Biochemist: The target is a bacterial MoaD/ThiS family protein: MSTGTATVRVELFGVPQLLTGRRQVEVPGRTLREVAGALAREFPALAGSVVDPATGWINGGYLFVVDGRFTRDPSCPVGPESSVLLVSAQAGGAS

The starting antibody Fv, numbered sequentially along each chain, is: VH: QVQLVQSGAEVKKPGASVKVSCKAFGYTFTSRYIHWVRQAPGQGLEWVGWINPNSGDTNYAQKFQGRVTMTRDTSISTAYMELSRLRSDDTAVYYCARYGNPESRSYIWGQGTMVTVSS VL: DIQMTQSPSSVSASVGDRVTIACRASESIYVAVNWYQQRPGKAPQLLIYAAYILESGVPSRFSGSGSGTDFTLTINSLQPEDFATYYCQQFYEDPYTFGGGTKLEIK

Computed backbone of the complex, before any changes:
Amino acid sequence: MSTGTATVRVELFGVPQLLTGRRQVEVPGRTLREVAGALAREFPALAGSVVDPATGWINGGYLFVVDGRFTRDPSCPVGPESSVLLVSAQAGGAS
Amino acid sequence: QVQLVQSGAEVKKPGASVKVSCKAFGYTFTSRYIHWVRQAPGQGLEWVGWINPNSGDTNYAQKFQGRVTMTRDTSISTAYMELSRLRSDDTAVYYCARYGNPESRSYIWGQGTMVTVSS
Amino acid sequence: DIQMTQSPSSVSASVGDRVTIACRASESIYVAVNWYQQRPGKAPQLLIYAAYILESGVPSRFSGSGSGTDFTLTINSLQPEDFATYYCQQFYEDPYTFGGGTKLEIK
């Protein structure tokens, strides 16, 4: 039952990967906004730097990809079978 | 094992239509979009469109709007692409593909269907 | 539609060379570009996802970079199996257009 209720697998690349030390994580959420909030709560290194606590959404240097499709919609639905990537908008190490 | 198996090669005359099938195996058919991509002999890849098998929604590249129809039959896990008013420059290999999941971000491709349009 | 302009259309190179292939998007697409390798008679295979993410099983001599409108695929120390055609593809918005391809031939 745990796979059918709220857990979404998120793969992390670039800065999110470096900050968490994780290539992938599982967090609750039925939308990308909920996933972003859960990422910040469960991984404090992402709060502020990757997820803006004031908006509950990802900062401008980051992107979600859901099932191979780019999206900017925080209400985009997600679930246990979704492929969700959180990537830096630029290659890591550039400044 | 996730797999897409396409219908066999077709030879058509100009002005005819062709319908290519793409049968899905090894996953929940409605969980991923099916994309169609073609490649004329010796030429590059050209995206034709996608279908969402769950809803039946489609989106086509502008070049094919009005000539292509993508459909599916969820009871047999099969997607279809029909291209009408065929011209000789529609001669190509037509691939169906779906987005790969966590083990691979690559699309999983069907084997391709050669469609030859000649008079 | 977003156009992907790929250059060069072909390149001749020797084993051991470094090869760079460029792709330019007609509008800013962040990092929403994939790179594929295609061998004759085969379906394309993903090399690089989202401009810089190396796909599992792809040799480390392949790398990708860029964001916005300008993207690069680099092959360091070219190997015999790398002679193929390479395509970029944007996935920022429909239609998910491909670049025109770069054929890499043995010199």

Structural biologist: All structures and mutation effects here come from computational predictions of the interface, not from measurements.

Biochemist: What does heavy-chain R105Y with light-chain Y96Q do?

Structural biologist: The pair ranks far below the starting design. R105 in CDR-H3 originally forms a salt bridge with target E11, while Y96 in CDR-L3 lies against target R69 and hydrogen-bonds to it. Losing the charge or the ring could be costly, but the variant has no reliable pose to show which.

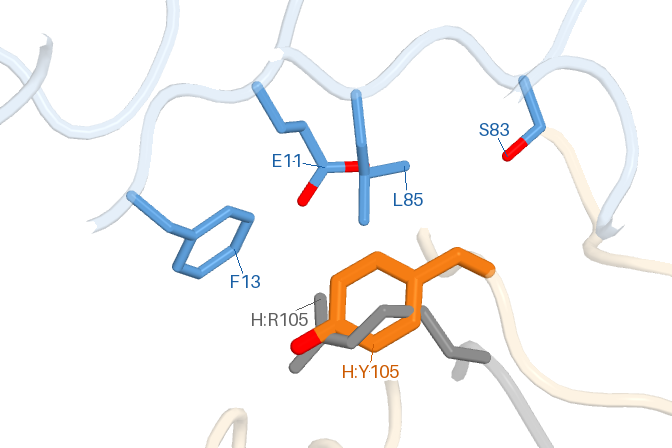
Heavy-chain R105Y is shown with the old side chain gray, the new one orange, and target E11, F13 and L85 blue. Only one of the repeated predictions is pictured each time, with dashes for its possible hydrogen bonds; a bond that most other predictions lack is treated as absent in the text.

Biochemist: And light-chain Y52R with D94K?

Structural biologist: They are predicted to impair binding severely. Y52 in CDR-L2 normally touches target A91 and hydrogen-bonds to the backbone of target S88, and D94 in CDR-L3 pairs with target R69. The new contacts are uncertain, though lysine would plausibly repel that arginine.

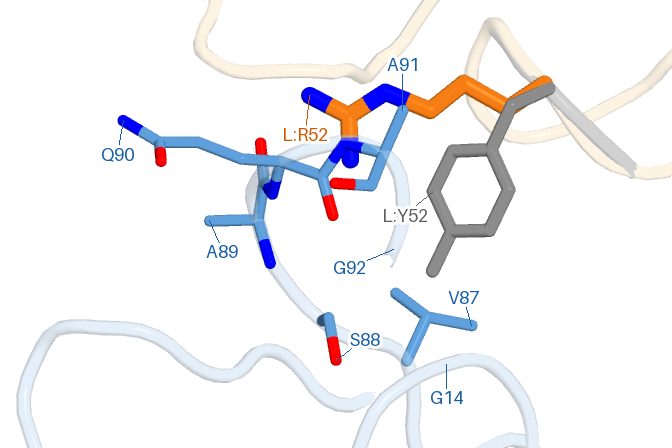
Light-chain Y52R is overlaid on the earlier pose near target V87, S88 and A91.

Biochemist: What about Y52T and D94E at the same light-chain positions?

Structural biologist: That also underperforms badly in silico. Glutamate keeps the charge but reaches farther, and threonine may be too short to meet target S88. Without a dependable pose, neither can be singled out.

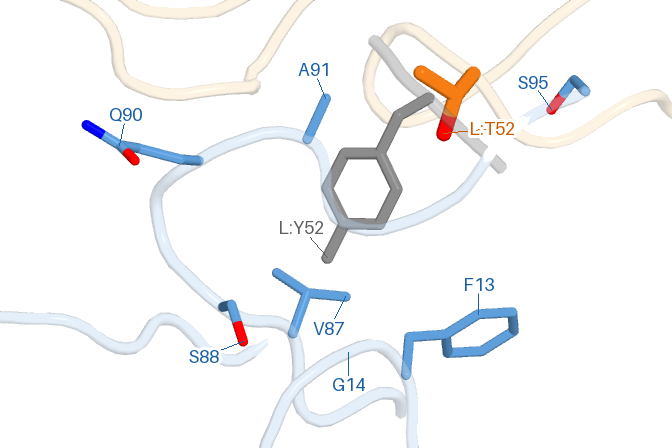
Light-chain Y52T appears beside target F13, S88 and A91.

Biochemist: How does light-chain Y52D with F91L fare?

Structural biologist: It is far inferior to the start by the score. F91 in CDR-L3 originally rests on target V65, so this step removes aromatic contacts from both loops. That is a plausible cause, but the variant's placement is unresolved.

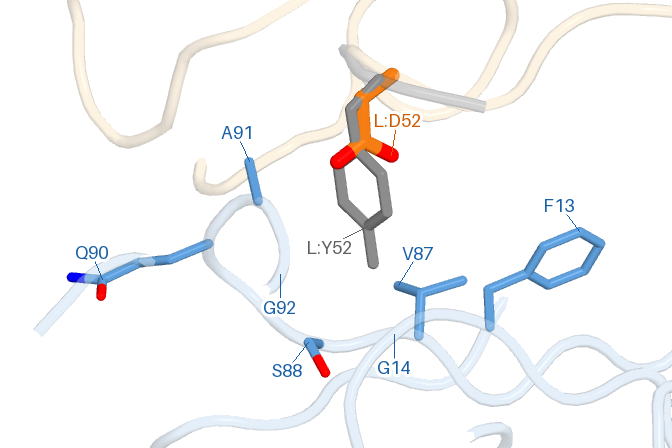
Light-chain Y52D is superimposed on the earlier pose beside target V87, S88 and A91.

Biochemist: What happens with heavy-chain Y107M and light-chain Y52F?

Structural biologist: The design ranks lower. Phenylalanine lacks the hydroxyl for bonding to target S88, while Y107 in CDR-H3 has no consistent target contact to lose. The new arrangement is too uncertain to settle the cause.

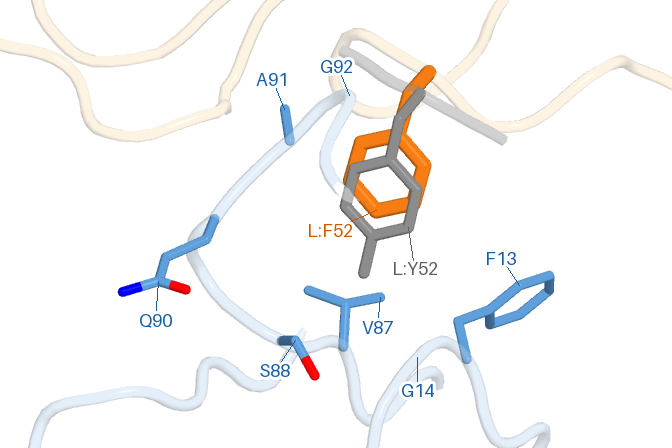
Light-chain Y52F is drawn with target V87, S88 and A91.

Biochemist: And light-chain V31Y with I53L?

Structural biologist: Predicted binding is greatly impaired. In the starting design, V31 in CDR-L1 meets target A89, and I53 in CDR-L2 meets target F13. A bulky ring or different branching may fit poorly, though no trustworthy pose emerges to confirm it.

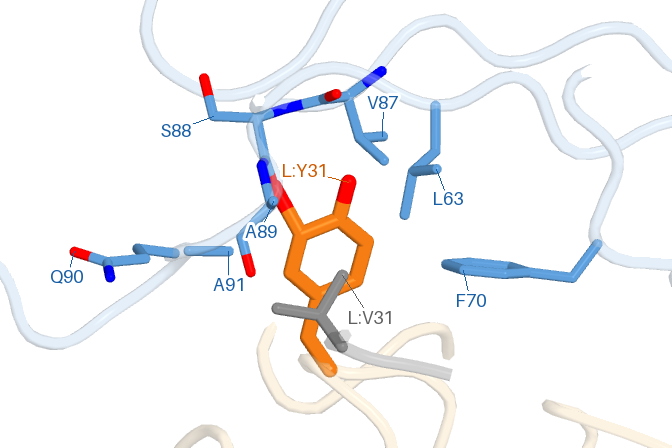
Light-chain V31Y is shown among target L63, F70, A89 and Q90.

Biochemist: What does heavy-chain S31T with Y99Q give?

Structural biologist: It ranks about level, so the start remains the best design so far. Y99 in CDR-H3 contacts target D67, G68 and S83, hydrogen-bonding to the last; glutamine keeps only the D67 contact. In CDR-H1, T31 loses serine's faint touch on target E81. Light-chain F91 gains contact with target F70, while light-chain Y92 loses its hydrogen bond to target R72. The Y99 ring seems dispensable here.

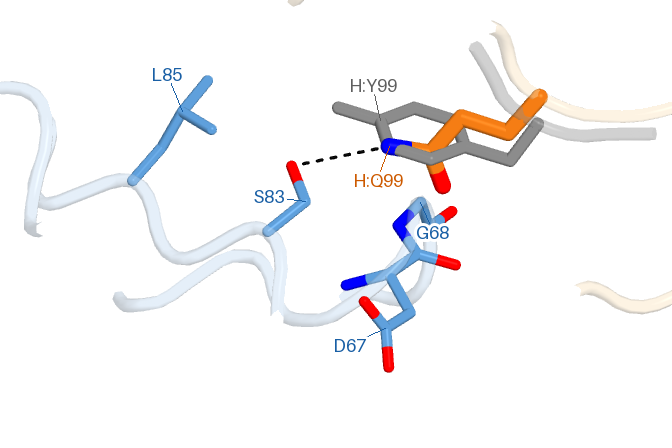
Heavy-chain Y99Q appears with target D67, G68 and S83.

Biochemist: What about heavy-chain T28N with light-chain Y52F?

Structural biologist: The score is essentially unchanged, and neither mutation is kept. N28 in CDR-H1 gives up a marginal contact with target E81. F52 loses the bond to target S88 but still rests on A91, and light-chain F91 again picks up target F70. So the hydroxyl looks optional, which casts suspicion on heavy-chain Y107M in the earlier pairing.

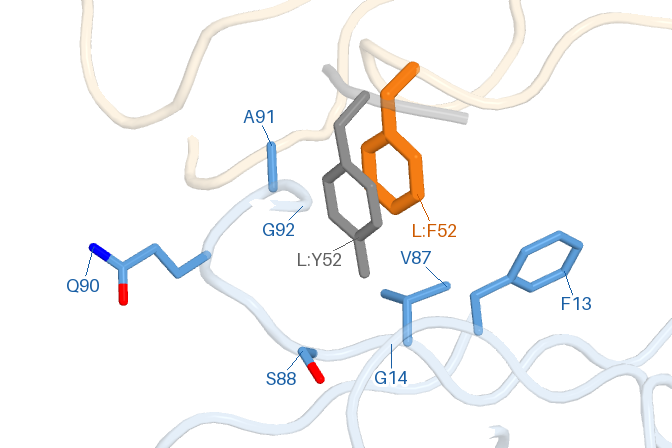
Light-chain Y52F is pictured near target F13, S88 and A91.

Biochemist: And heavy-chain S31V with N101S?

Structural biologist: This step is predicted to improve binding and becomes the best design so far. V31 settles against target E81, which serine only grazes, and heavy-chain P102 also gains contact with E81. Position 101 in CDR-H3 just brushes target S83 either way. Valine may offer a better surface for glutamate's aliphatic portion, but the mutations are not separated.

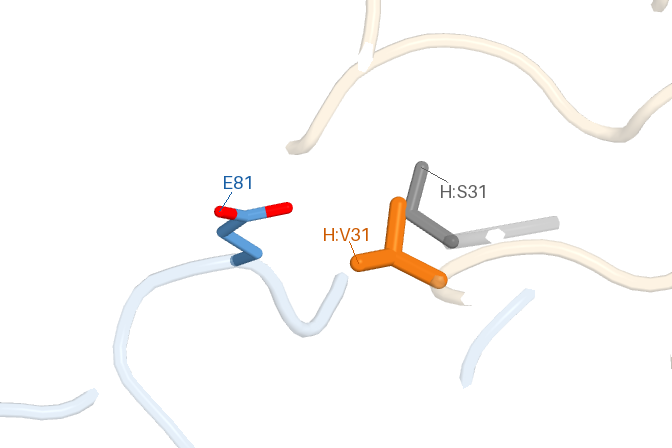
Heavy-chain S31V is shown beside target E81.

Biochemist: On that background, what do light-chain Y49I and Y52V do?

Structural biologist: They underperform the best design so far in silico. Framework Y49 covers V65 and L85 on the target's strands, whereas isoleucine scarcely reaches L85. V52 makes no lasting contact. Both replacements are hydrophobic, but apparently too short.

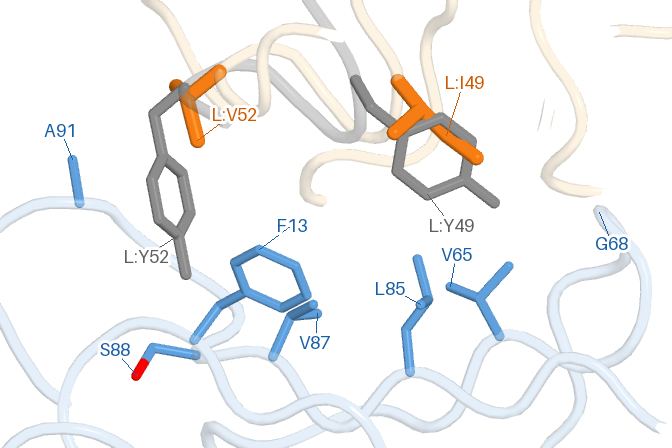
Light-chain Y49I and Y52V appear with target V65, L85, S88 and A91.

Biochemist: How about heavy-chain S101T with light-chain Y52L?

Structural biologist: That pair ranks lower. L52 contacts target F13 and A91 but cannot bond to S88, and T101 loses the slight contact with target S83. Light-chain I53 gains target L85, while heavy-chain R105 loses it and light-chain V31 loses target Q90. Leucine may be an imperfect substitute for a flat ring, although T101 could contribute.

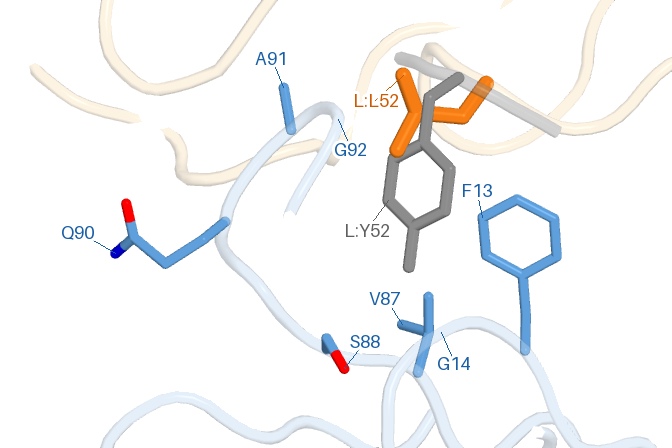
Light-chain Y52L is drawn beside target F13, S88 and A91.

Biochemist: What comes of heavy-chain R105H with light-chain Y49F?

Structural biologist: The result is superior by the score, and both mutations carry forward. Histidine replaces the salt bridge to target E11 with a hydrogen bond and stays against target L85. F49 also keeps L85, exchanging target V65 for F13. Heavy-chain Y33 gains a hydrogen bond to target R69, although some packing on target E81 and Q90 disappears. The rings may suit this largely hydrophobic strand surface, with histidine still satisfying its acidic residue.

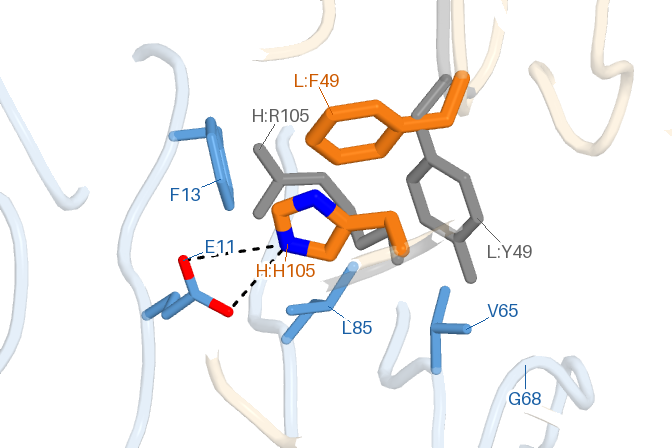
Heavy-chain R105H and light-chain Y49F are shown with target E11, F13, V65 and L85.

Biochemist: And heavy-chain P102S with light-chain Y92V?

Structural biologist: They are predicted to impair binding. P102 in CDR-H3 skims target R9, E11 and S82; serine skims only R9. V92 in CDR-L3 retains tyrosine's contact with target F70, but heavy-chain Y33 loses its bond to target R69. These modest shifts explain little, and the loss of proline's rigidity might matter.

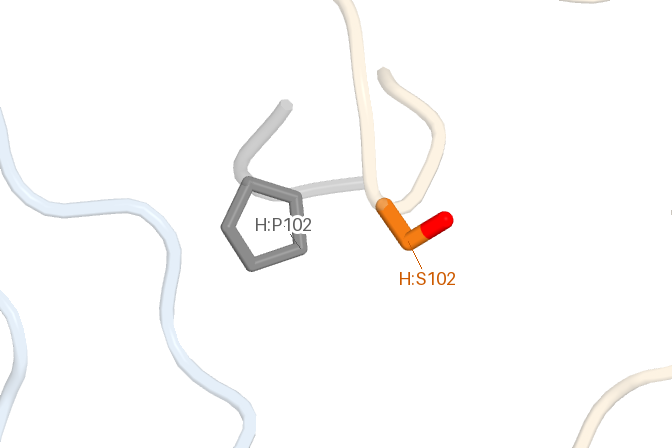
Heavy-chain P102S is shown with the old binder overlaid on the new pose and no target residue close enough to draw.

Biochemist: What do light-chain Y30E and A32V do?

Structural biologist: They outperform the best design so far in silico, and both are kept. In CDR-L1, Y30 lies against target L63 and F70, whereas glutamate forms a salt bridge with target R72. V32 reaches F70, where alanine has no stable contact, and light-chain Y52 adds target V87. The pair seems to gain a charge partner while keeping F70 covered.

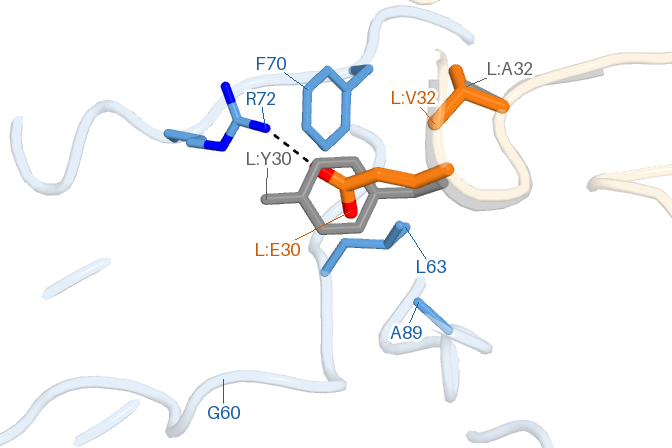
Light-chain Y30E and A32V appear beside target L63, F70 and R72.

Biochemist: And heavy-chain Y33W with H105E?

Structural biologist: That ranks far lower. W33 in CDR-H1 rests on target R69 as tyrosine does, but E105 loses histidine's contacts with target E11 and L85 and merely grazes S83. Heavy-chain S101 now bonds to target E11, heavy-chain P102 and E103 meet target F13, and heavy-chain R32 loses its packing against target D67. Repulsion between E105 and target E11 may rearrange the loop, though tryptophan could share the blame.

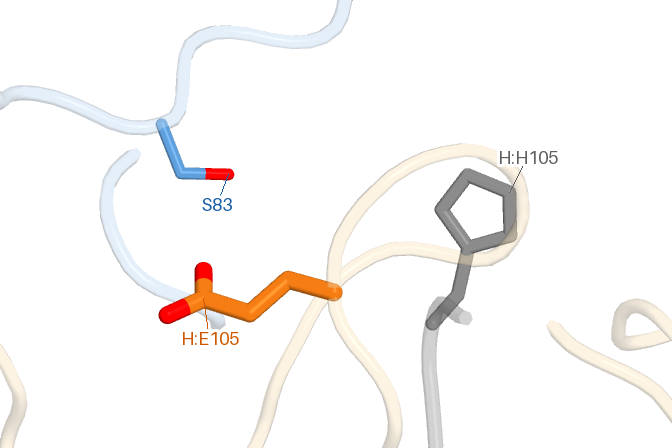
Heavy-chain H105E is shown near target S83, with the old binder overlaid on the new pose.

Biochemist: Which design is best overall?

Structural biologist: The one with heavy-chain S31V, N101S and R105H and light-chain Y30E, A32V and Y49F. It ranks far above the start and has a confidently predicted interface: VH: QVQLVQSGAEVKKPGASVKVSCKAFGYTFTVRYIHWVRQAPGQGLEWVGWINPNSGDTNYAQKFQGRVTMTRDTSISTAYMELSRLRSDDTAVYYCARYGSPESHSYIWGQGTMVTVSS VL: DIQMTQSPSSVSASVGDRVTIACRASESIEVVVNWYQQRPGKAPQLLIFAAYILESGVPSRFSGSGSGTDFTLTINSLQPEDFATYYCQQFYEDPYTFGGGTKLEIK

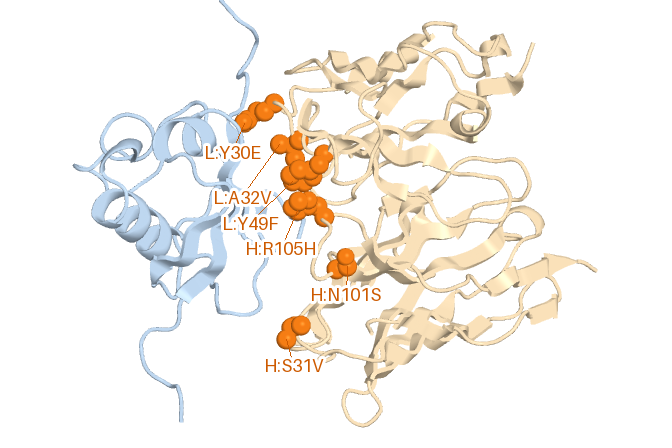
The final complex shows the target in pale blue and the binder in pale orange, with side chains that differ from the start as orange spheres.

Biochemist: So what does this target want from a binder?

Structural biologist: The predictions favor hydrophobic coverage combined with matched polar partners. On the light chain, that means aromatic residues at 49 and 52 against target L85 and V87, I53 on target F13, compact V31 by target A89, and V32, F91 and Y92 around target F70. Acidic light-chain E30 pairs with target R72.

On the heavy chain, they favor basic R32 opposite target D67, aromatic Y33 against target R69, and a hydrogen-bonding histidine at 105 by target E11. Y99 also contacts target D67, though glutamine appears tolerable there.

They disfavor an acid at heavy-chain 105, non-aromatic replacements at light-chain 49 and 52, bulk at light-chain 31, and disturbing light-chain D94 or Y96 near target R69. Because every step pairs mutations, these preferences for single positions remain inferences.